Tuning a minibinder against a transcriptional repressor

The target is a transcriptional repressor from an Armatimonadota bacterium.

Target sequence: MRNTRQRQVVLDIVRNTSTHPTADWVYEQARQVIPNISLGTVYRLLNRLHEEGLVAQLEVGSRKARFDGNPGDHQHIVCEKCGRIADVPDVIDALATQRIEQTTGFRVSTHRVEWFGVCPECQAQSNRK

Starting binder: QVDYDYIGRIFNYYFSRLDRLPRRERERRVRRVVRYLRRELRRRGLYEAFQFLDDYADSSRND

Computed backbone of the complex, before any changes:
Amino acid sequence: MRNTRQRQVVLDIVRNTSTHPTADWVYEQARQVIPNISLGTVYRLLNRLHEEGLVAQLEVGSRKARFDGNPGDHQHIVCEKCGRIADVPDVIDALATQRIEQTTGFRVSTHRVEWFGVCPECQAQSNRK
Amino acid sequence: QVDYDYIGRIFNYYFSRLDRLPRRERERRVRRVVRYLRRELRRRGLYEAFQFLDDYADSSRND
């Protein structure tokens, strides 16, 4: 697959932020570099980068899709107030897996965990009341 | 309002299958996919998504 300027710009944008942006946010950043880039192009590039394993796509309930430029085996926490997403290391260990097998009788093949809470920025707003 | 995340996933289903084809065959099949998807958008009254579809399809020509 050929590496285009548009593709590289989009990939760099997603890789250089830890905020897990939406496609709309990536589009607004990409327009700063490539003024005539379209939203359709940005969506196509993000979907393609995701299929190639260079970008992860995160879905949280009915909210907009979010993108992670550091695809890997880790978990996420979502702020219930503002929707901000942060990375969490996988904290599920063999003992937790064993306890699930003991209580259910299932053989566990994998797990997926999503965390919800309140980000530091939203905590600071709440503390100012 | 138009849900471009959802529509983009539908488009990706059809367009990703074409990315491995030789350029001439890919262009022919892209035109068929665009015609089909435009008809589906029209049937659903999603006219503002026509430009999104056209832009989505045209990005494959920059590869």
């Amino acid at each position: 697959m050929r590496n285009t300027r548009q593709r590289q710009v989009v990939l760099d944008i997603v890789r250089n932020t830890s905020t897990h942006p939406t496609a709309d946010w990536v589009y607004e950043q990409a327009r700063q570099v490539i003024p005539n880039i379209s939203l359709g192009t940005v969506y196509r590039l993000l979907n393609r980068l995701h299929e190639e394993g260079l970008v992860a796509q995160l879905e949280v309930g009915s909210r907009k899709a979010r993108f992670d430029g550091n695809p890997g085996d880790h978990q996420h926490i979502v702020c219930e107030k503002c929707g901000r997403i942060a990375d969490v290391p996988d904290v599920i260990d063999a003992l937790a897996t064993q306890r699930i097998e003991q209580t259910t009788g299932f053989r566990v093949s994998t797990h997926r965990v999503e965390w919800f809470g309140v980000c530091p920025e939203c905590q600071a707003q709440s503390n100012r009341k | 309002q138009v849900d471009y995340d959802y529509i983009g996933r539908i488009f990706n289903y059809y367009f990703s299958r074409l990315d491995r084809l030789p350029r001439r065959e890919r262009e022919r099949r892209v035109r068929r996919v665009v015609r089909y998807l435009r008809r589906e958008l029209r049937r659903r009254g999603l006219y503002e998504a026509f430009q999104f579809l056209d832009d989505y399809a045209d990005s494959s020509r920059n590869d």

All structures and outcomes here are computed, not measured.

1. Problem: Would changing the binder's tyrosine 4 to phenylalanine, aspartate 5 to isoleucine and aspartate 19 to tryptophan strengthen its grip? Solution: No, predicted binding falls far below the reference, our best design so far. No reliable pose emerges. Originally, on helix 1, Tyr4 packs against the target's Leu39 and Tyr43, Asp5 hydrogen-bonds to Tyr43 and the Ala65 backbone, and Asp19 forms salt bridges with Arg44 and Arg48. Losing those polar links may be costly.

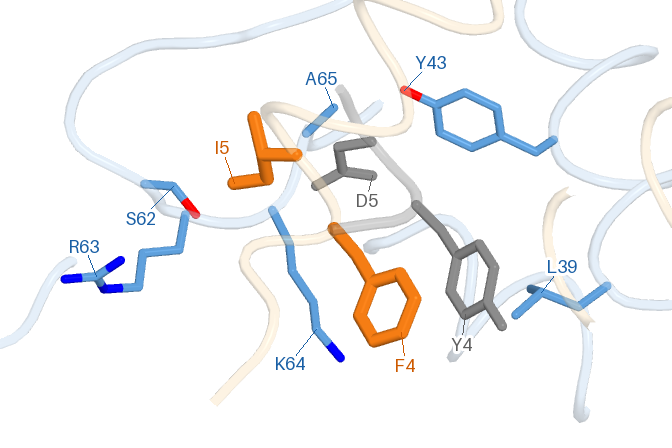
Aspartate 5 to isoleucine and tyrosine 4 to phenylalanine near target Leu39, Tyr43 and Ala65, with old side chains gray, new ones orange and target residues blue. In every panel, a dashed line is a polar contact in that particular model; a bond that most other predictions lack is treated as absent in the text.

2. Problem: True or false: with arginine 9 to phenylalanine, aspartate 55 to asparagine and serine 59 to arginine, the binder falls behind the reference. Solution: True, predicted binding is far weaker. The model cannot place this variant confidently. Ser59, on helix 3, normally rests against the target's Thr41 and Arg44, where an arginine could bring crowding and repulsion, though the other changes may contribute.

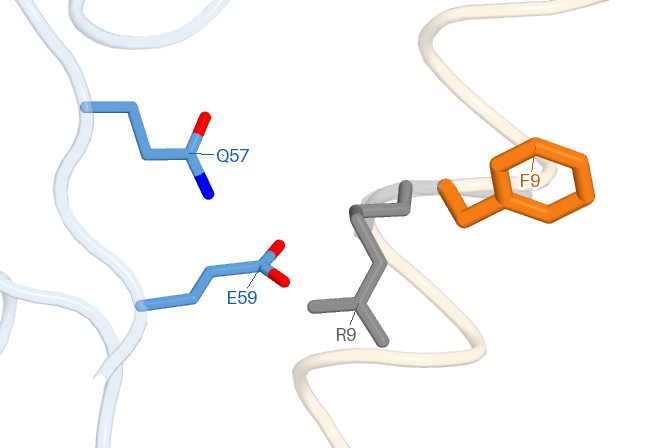
Arginine 9 to phenylalanine, overlaid on the earlier pose, near target Gln57 and Glu59.

3. Problem: What's the binding outcome of valine 30 to isoleucine and phenylalanine 50 to leucine? Solution: A predicted improvement, making this the new reference. Neither position, on helices 2 and 3 respectively, touches the target consistently before or after, and the binder's Asp5 stops packing on the target's Tyr43. The contacts don't explain the gain.

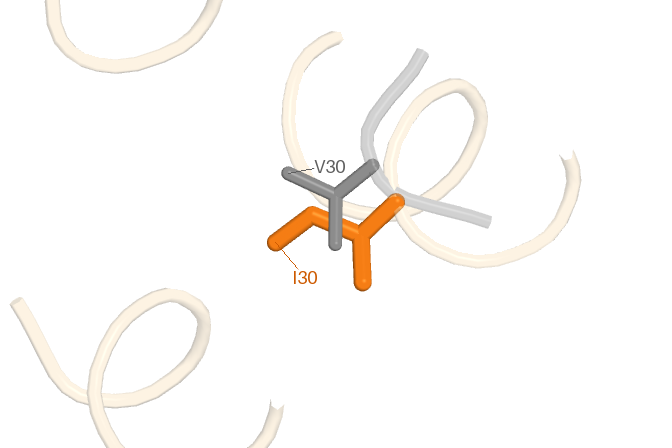
Valine 30 to isoleucine, with no target residue close enough to draw.

4. Problem: Are arginine 9 to isoleucine, serine 16 to alanine and serine 60 to threonine together neutral for binding? Solution: No, they're predicted to be very detrimental. The binder's placement becomes uncertain. Isoleucine cannot make Arg9's salt bridge with the target's Glu59, and a branched threonine may fit poorly where Ser60 meets the target's Arg44.

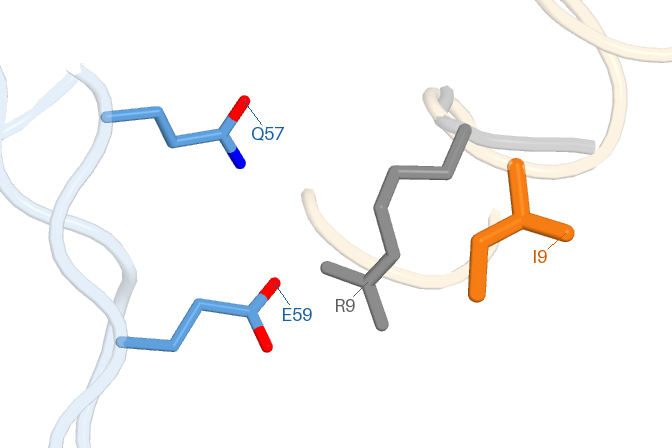
Arginine 9 to isoleucine, overlaid on the earlier pose, near target Gln57 and Glu59.

5. Problem: Following aspartate 19 to threonine, aspartate 55 to glutamate and tyrosine 56 to asparagine, how does the binder compare? Solution: It is predicted to bind far worse, with no dependable pose. Threonine lacks Asp19's charge, and asparagine lacks the Tyr56 ring that packs on the target's Tyr43 and Arg44. Either loss could matter.

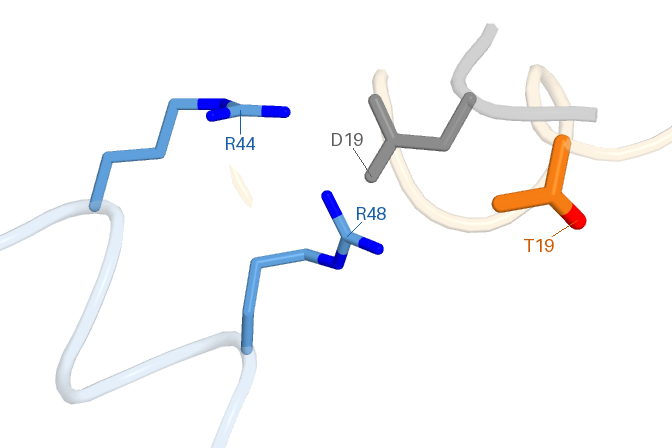
Aspartate 19 to threonine, overlaid on the earlier pose, near target Arg44 and Arg48.

6. Problem: Would you keep or drop the aspartate 63 to glutamate variant? Solution: Drop it; predicted binding suffers. At the binder's tail, the longer side chain retains a salt bridge with the target's Arg44 and adds one with Arg48, while its backbone hydrogen-bonds to Met1. It also approaches the target's negative Glu52, which may offset those gains.

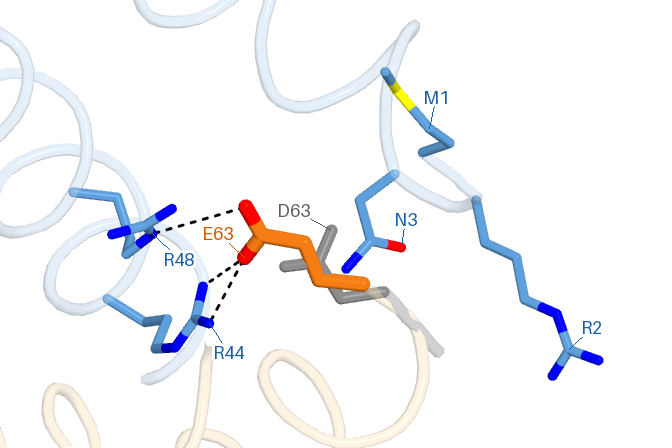
Aspartate 63 to glutamate near target Met1, Arg44 and Arg48.

7. Problem: Would arginine 9 to glutamate plus aspartate 63 to glutamate tighten the grip? Solution: No, the predicted grip is far weaker, and no clear pose forms. Since Glu63 alone costs less, suspicion falls on the binder's Glu9, which would repel the target's Glu59 where arginine attracts it.

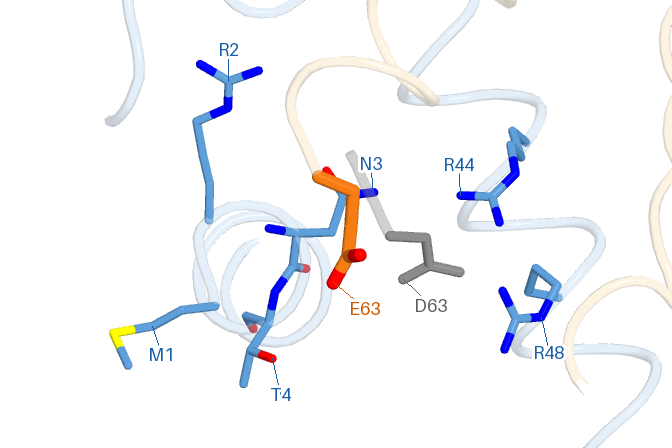
Aspartate 63 to glutamate, overlaid on the earlier pose, near target Arg44 and Arg48.

8. Problem: True or false: aspartate 55 to serine with asparagine 62 to tyrosine leaves the binder weaker than the reference. Solution: True, far weaker in the model, which finds no convincing arrangement. In the reference, Asp55 packs on the target's Ser38 and Asn62 only grazes Arg2 and Asn3. These modest contacts don't explain so large a drop.

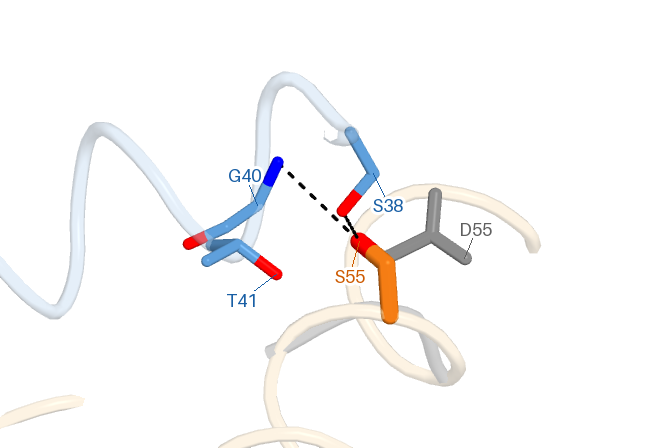
Aspartate 55 to serine near target Ser38, Gly40 and Thr41.

9. Problem: What comes of isoleucine 7 to leucine, serine 60 to alanine and aspartate 63 to glutamate? Solution: A predicted improvement, and all three carry forward. Leu7 makes no lasting target contact, Ala60 packs on the target's Arg44 as serine did, and Glu63 bridges both Arg44 and Arg48. The binder's Asp5 regains packing on Tyr43 and its Tyr56 adds Gly40, although Ser59 loses hydrogen bonds to Arg44 and Arg26 nears that like charge. Glu63 alone hurt, so the benefit apparently depends on one or both companions.

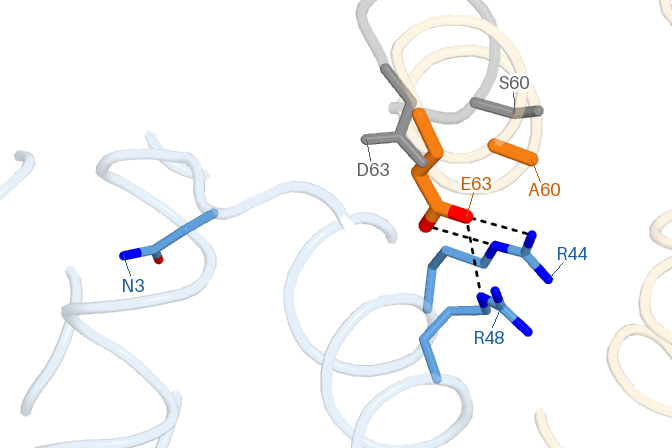
Aspartate 63 to glutamate and serine 60 to alanine near target Asn3, Arg44 and Arg48.

10. Problem: Is phenylalanine 52 to methionine neutral for binding? Solution: No, it's predicted to be severely detrimental. This single change on helix 3 leaves the docking unresolved. Phe52 covers the target's Leu39, Gly40 and Tyr43. Methionine is also hydrophobic, so the patch probably needs the ring's flat, rigid shape.

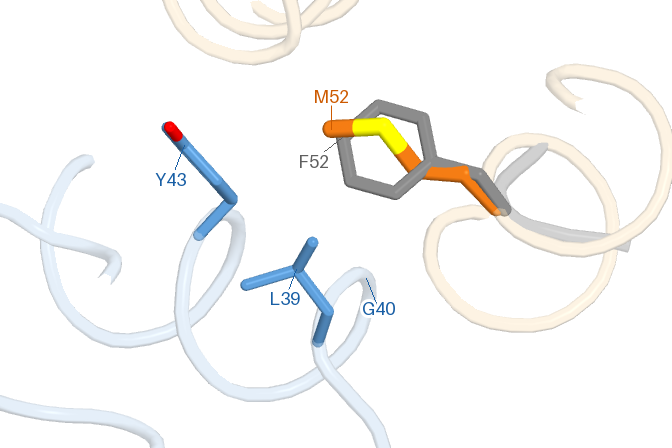
Phenylalanine 52 to methionine near target Leu39, Gly40 and Tyr43.

11. Problem: After glycine 8 to isoleucine and tyrosine 56 to threonine, how does the binder compare with the reference? Solution: Computed binding is far worse, without a trustworthy pose. Isoleucine may be too bulky where Gly8 skims the target's Tyr43 and Asn47. Threonine, meanwhile, is unlikely to match Tyr56's broad packing or reach its hydrogen-bond partner, Asn47.

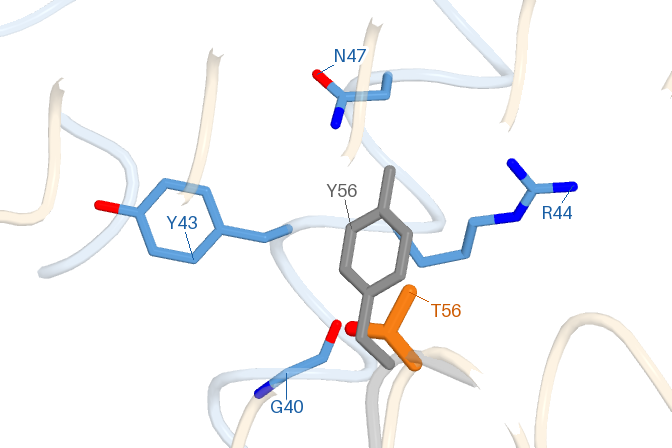
Tyrosine 56 to threonine, overlaid on the earlier pose, near target Gly40, Tyr43, Arg44 and Asn47.

12. Problem: Would you keep a variant with aspartate 55 to leucine, alanine 60 to aspartate and glutamate 63 to aspartate? Solution: Drop it; predicted binding suffers badly, and the pose is in doubt. Leucine puts a greasy group by the target's polar Ser38, while aspartate adds bulk and charge where Ala60 packs on Arg44. No single change can be blamed.

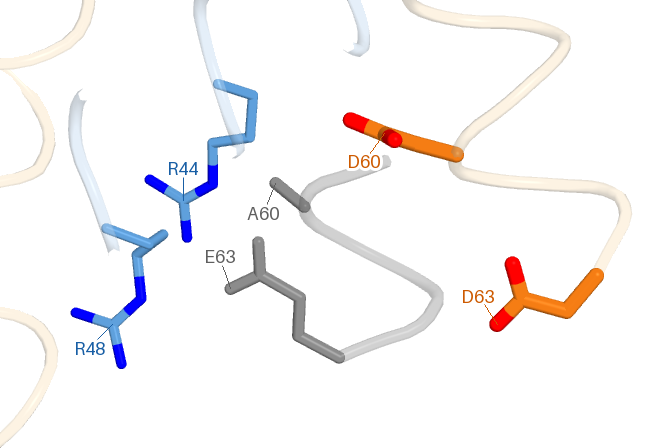
Glutamate 63 to aspartate and alanine 60 to aspartate, overlaid on the earlier pose, near target Arg44 and Arg48.

13. Problem: Would serine 59 to aspartate and glutamate 63 to aspartate strengthen the hold? Solution: No, they greatly weaken it in the prediction. Asp59 gains a salt bridge with the target's Arg44, and Asp63 still bridges Arg44 and Arg48 but stops packing on the latter. The binder's Tyr56 loses its Tyr43 packing and Asn47 hydrogen bond, suggesting that the extra charge pairing comes at the expense of fit.

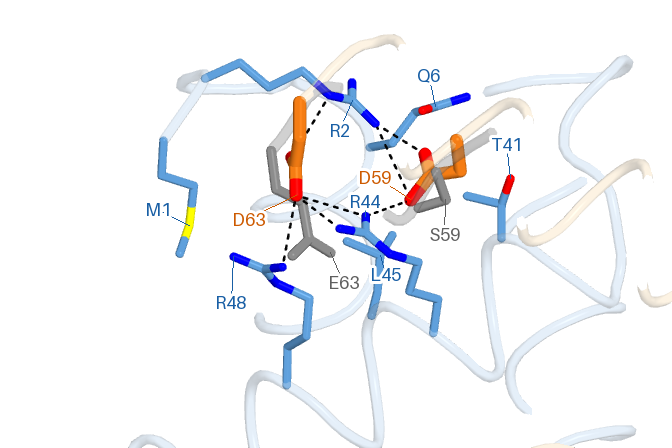
Serine 59 to aspartate and glutamate 63 to aspartate near target Thr41, Arg44 and Arg48.

14. Problem: True or false: with tyrosine 4 to phenylalanine and phenylalanine 52 to leucine, the binder trails the reference. Solution: True, predicted binding is much poorer, with no settled pose. Both original rings pack on the target's Leu39 and Tyr43. Losing the ring at 52 is a plausible cause, as with methionine, but Tyr4's missing hydroxyl may matter too.

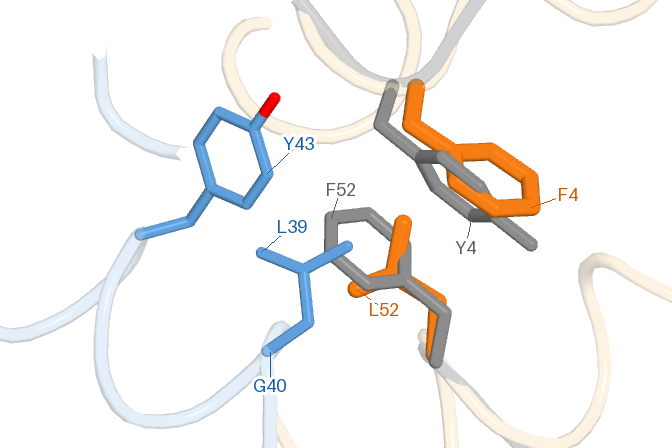
Phenylalanine 52 to leucine and tyrosine 4 to phenylalanine near target Leu39, Gly40 and Tyr43.

15. Problem: What's the binding outcome of phenylalanine 15 to tryptophan with phenylalanine 52 to methionine? Solution: A large predicted reduction, and the model cannot settle on a complex. Phe15 only brushes the target's Arg44, and enlarging it evidently does not make up for Met52, which is already damaging alone.

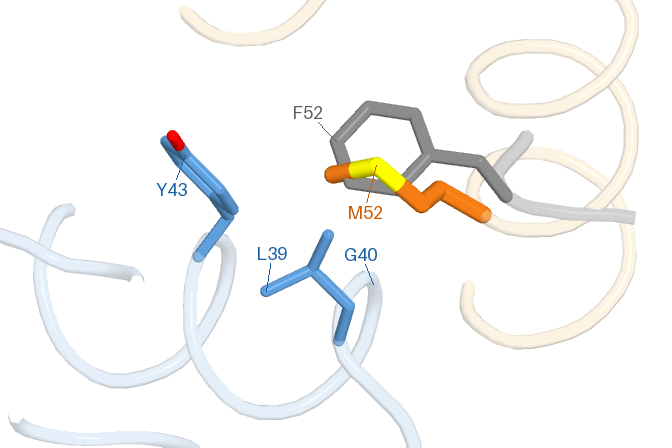
Phenylalanine 52 to methionine, overlaid on the earlier pose, near target Leu39, Gly40 and Tyr43.

16. Problem: Is glycine 8 to alanine a neutral change? Solution: No, it's predicted to be beneficial, and it joins the reference. Where glycine hardly reaches the target's Tyr43, alanine packs against it. The methyl group probably fills a small gap and may also steady helix 1, since alanine favors helices more than glycine does.

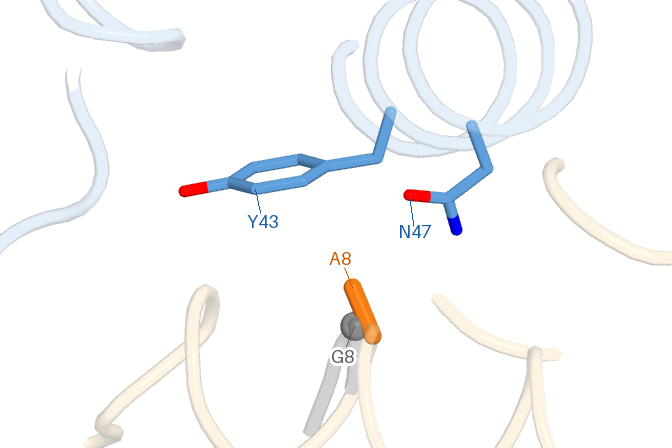
Glycine 8 to alanine near target Tyr43 and Asn47.

17. Problem: Following aspartate 5 to tyrosine and tyrosine 56 to phenylalanine, how does the binder compare? Solution: It is predicted to bind far worse. Tyr5 trades hydrogen bonds with the target's Tyr43 and Ala65 for ones with Gln57 and Glu59. Phe56 keeps its packing but has no hydroxyl for Asn47. The binder's Asn12 gains hydrogen bonds, yet Asp19 and Ala60 lose links to the target's Arg44, suggesting a shifted interface.

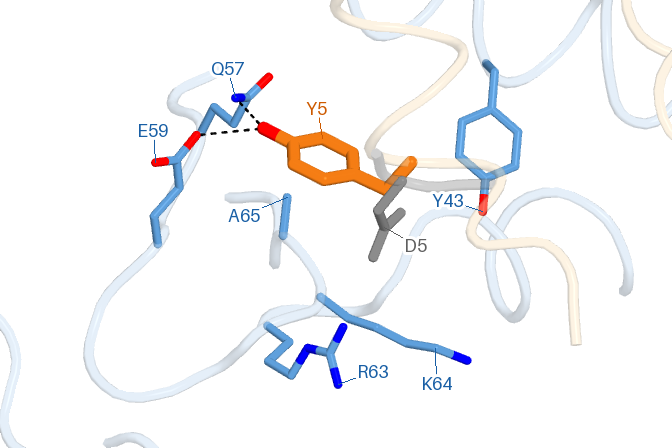
Aspartate 5 to tyrosine near target Tyr43, Gln57, Glu59 and Ala65.

18. Problem: Would you keep or drop serine 59 to glycine? Solution: Drop it; modelled binding falls sharply. Ser59 hydrogen-bonds to the target's Asn3 and packs on Thr41 and Arg44, whereas glycine retains only a faint touch on Arg44. It may also loosen the end of helix 3.

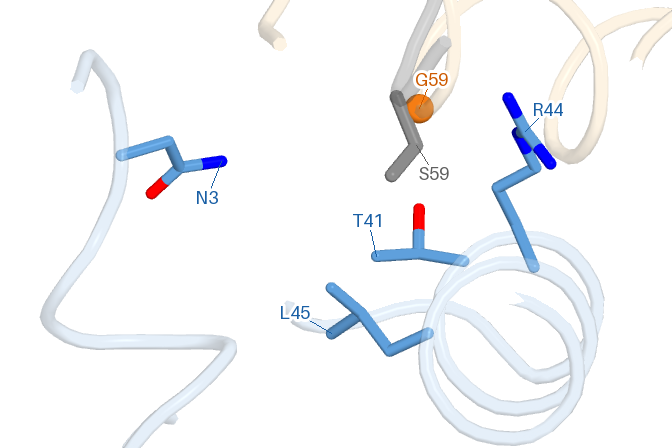
Serine 59 to glycine near target Asn3, Thr41 and Arg44.

19. Problem: Would aspartate 19 to glutamate and phenylalanine 52 to aspartate improve the grip? Solution: No, predicted binding is far weaker, with no credible pose. Glu19 preserves the charge that pairs with the target's Arg44 and Arg48. The likelier culprit is Asp52, which replaces a ring with a charge at the hydrophobic Leu39 and Tyr43 patch.

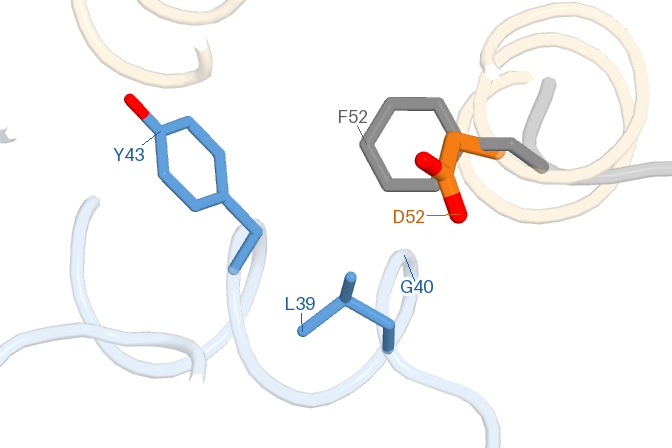
Phenylalanine 52 to aspartate near target Leu39, Gly40 and Tyr43.

The best design is variant 16, which has a confidently modelled interface and is predicted to bind far better than the start. It carries Leu7, Ala8, Ile30, Leu50, Ala60 and Glu63.

Final binder: QVDYDYLARIFNYYFSRLDRLPRRERERRIRRVVRYLRRELRRRGLYEALQFLDDYADSARNE

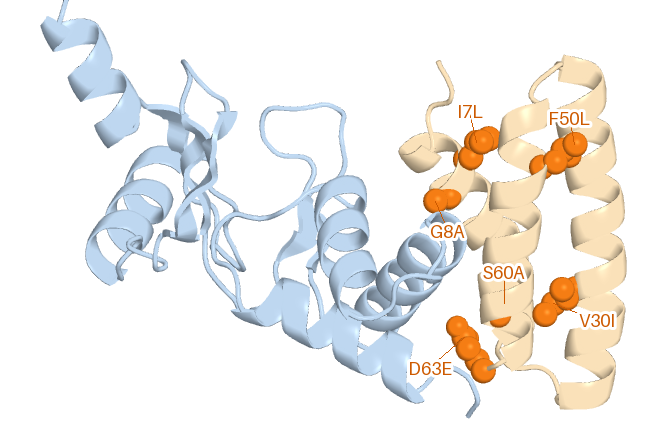
The final complex, with the target pale blue, the binder pale orange and changed side chains as orange spheres.

For this target, the predictions favor aromatic rings over its Leu39, Gly40 and Tyr43, supplied by the binder's Tyr4, Phe52 and Tyr56, with Tyr56 also hydrogen-bonding to Asn47. They favor acids at binder positions 19 and 63 facing the target's Arg44 and Arg48, although Glu63 helps only alongside other changes. Close approaches suit small residues: alanine at 8 and 60, serine at 59, and Asp5 for hydrogen bonds to the target's Tyr43 and Ala65.

Single changes argue most clearly against methionine at 52 and glycine at 59. Combined changes also caution against other replacements at 52 and 56, bulk at 8, and replacing Arg9 or Asp55. Above all, the predictions discourage adding salt bridges at the cost of the aromatic packing.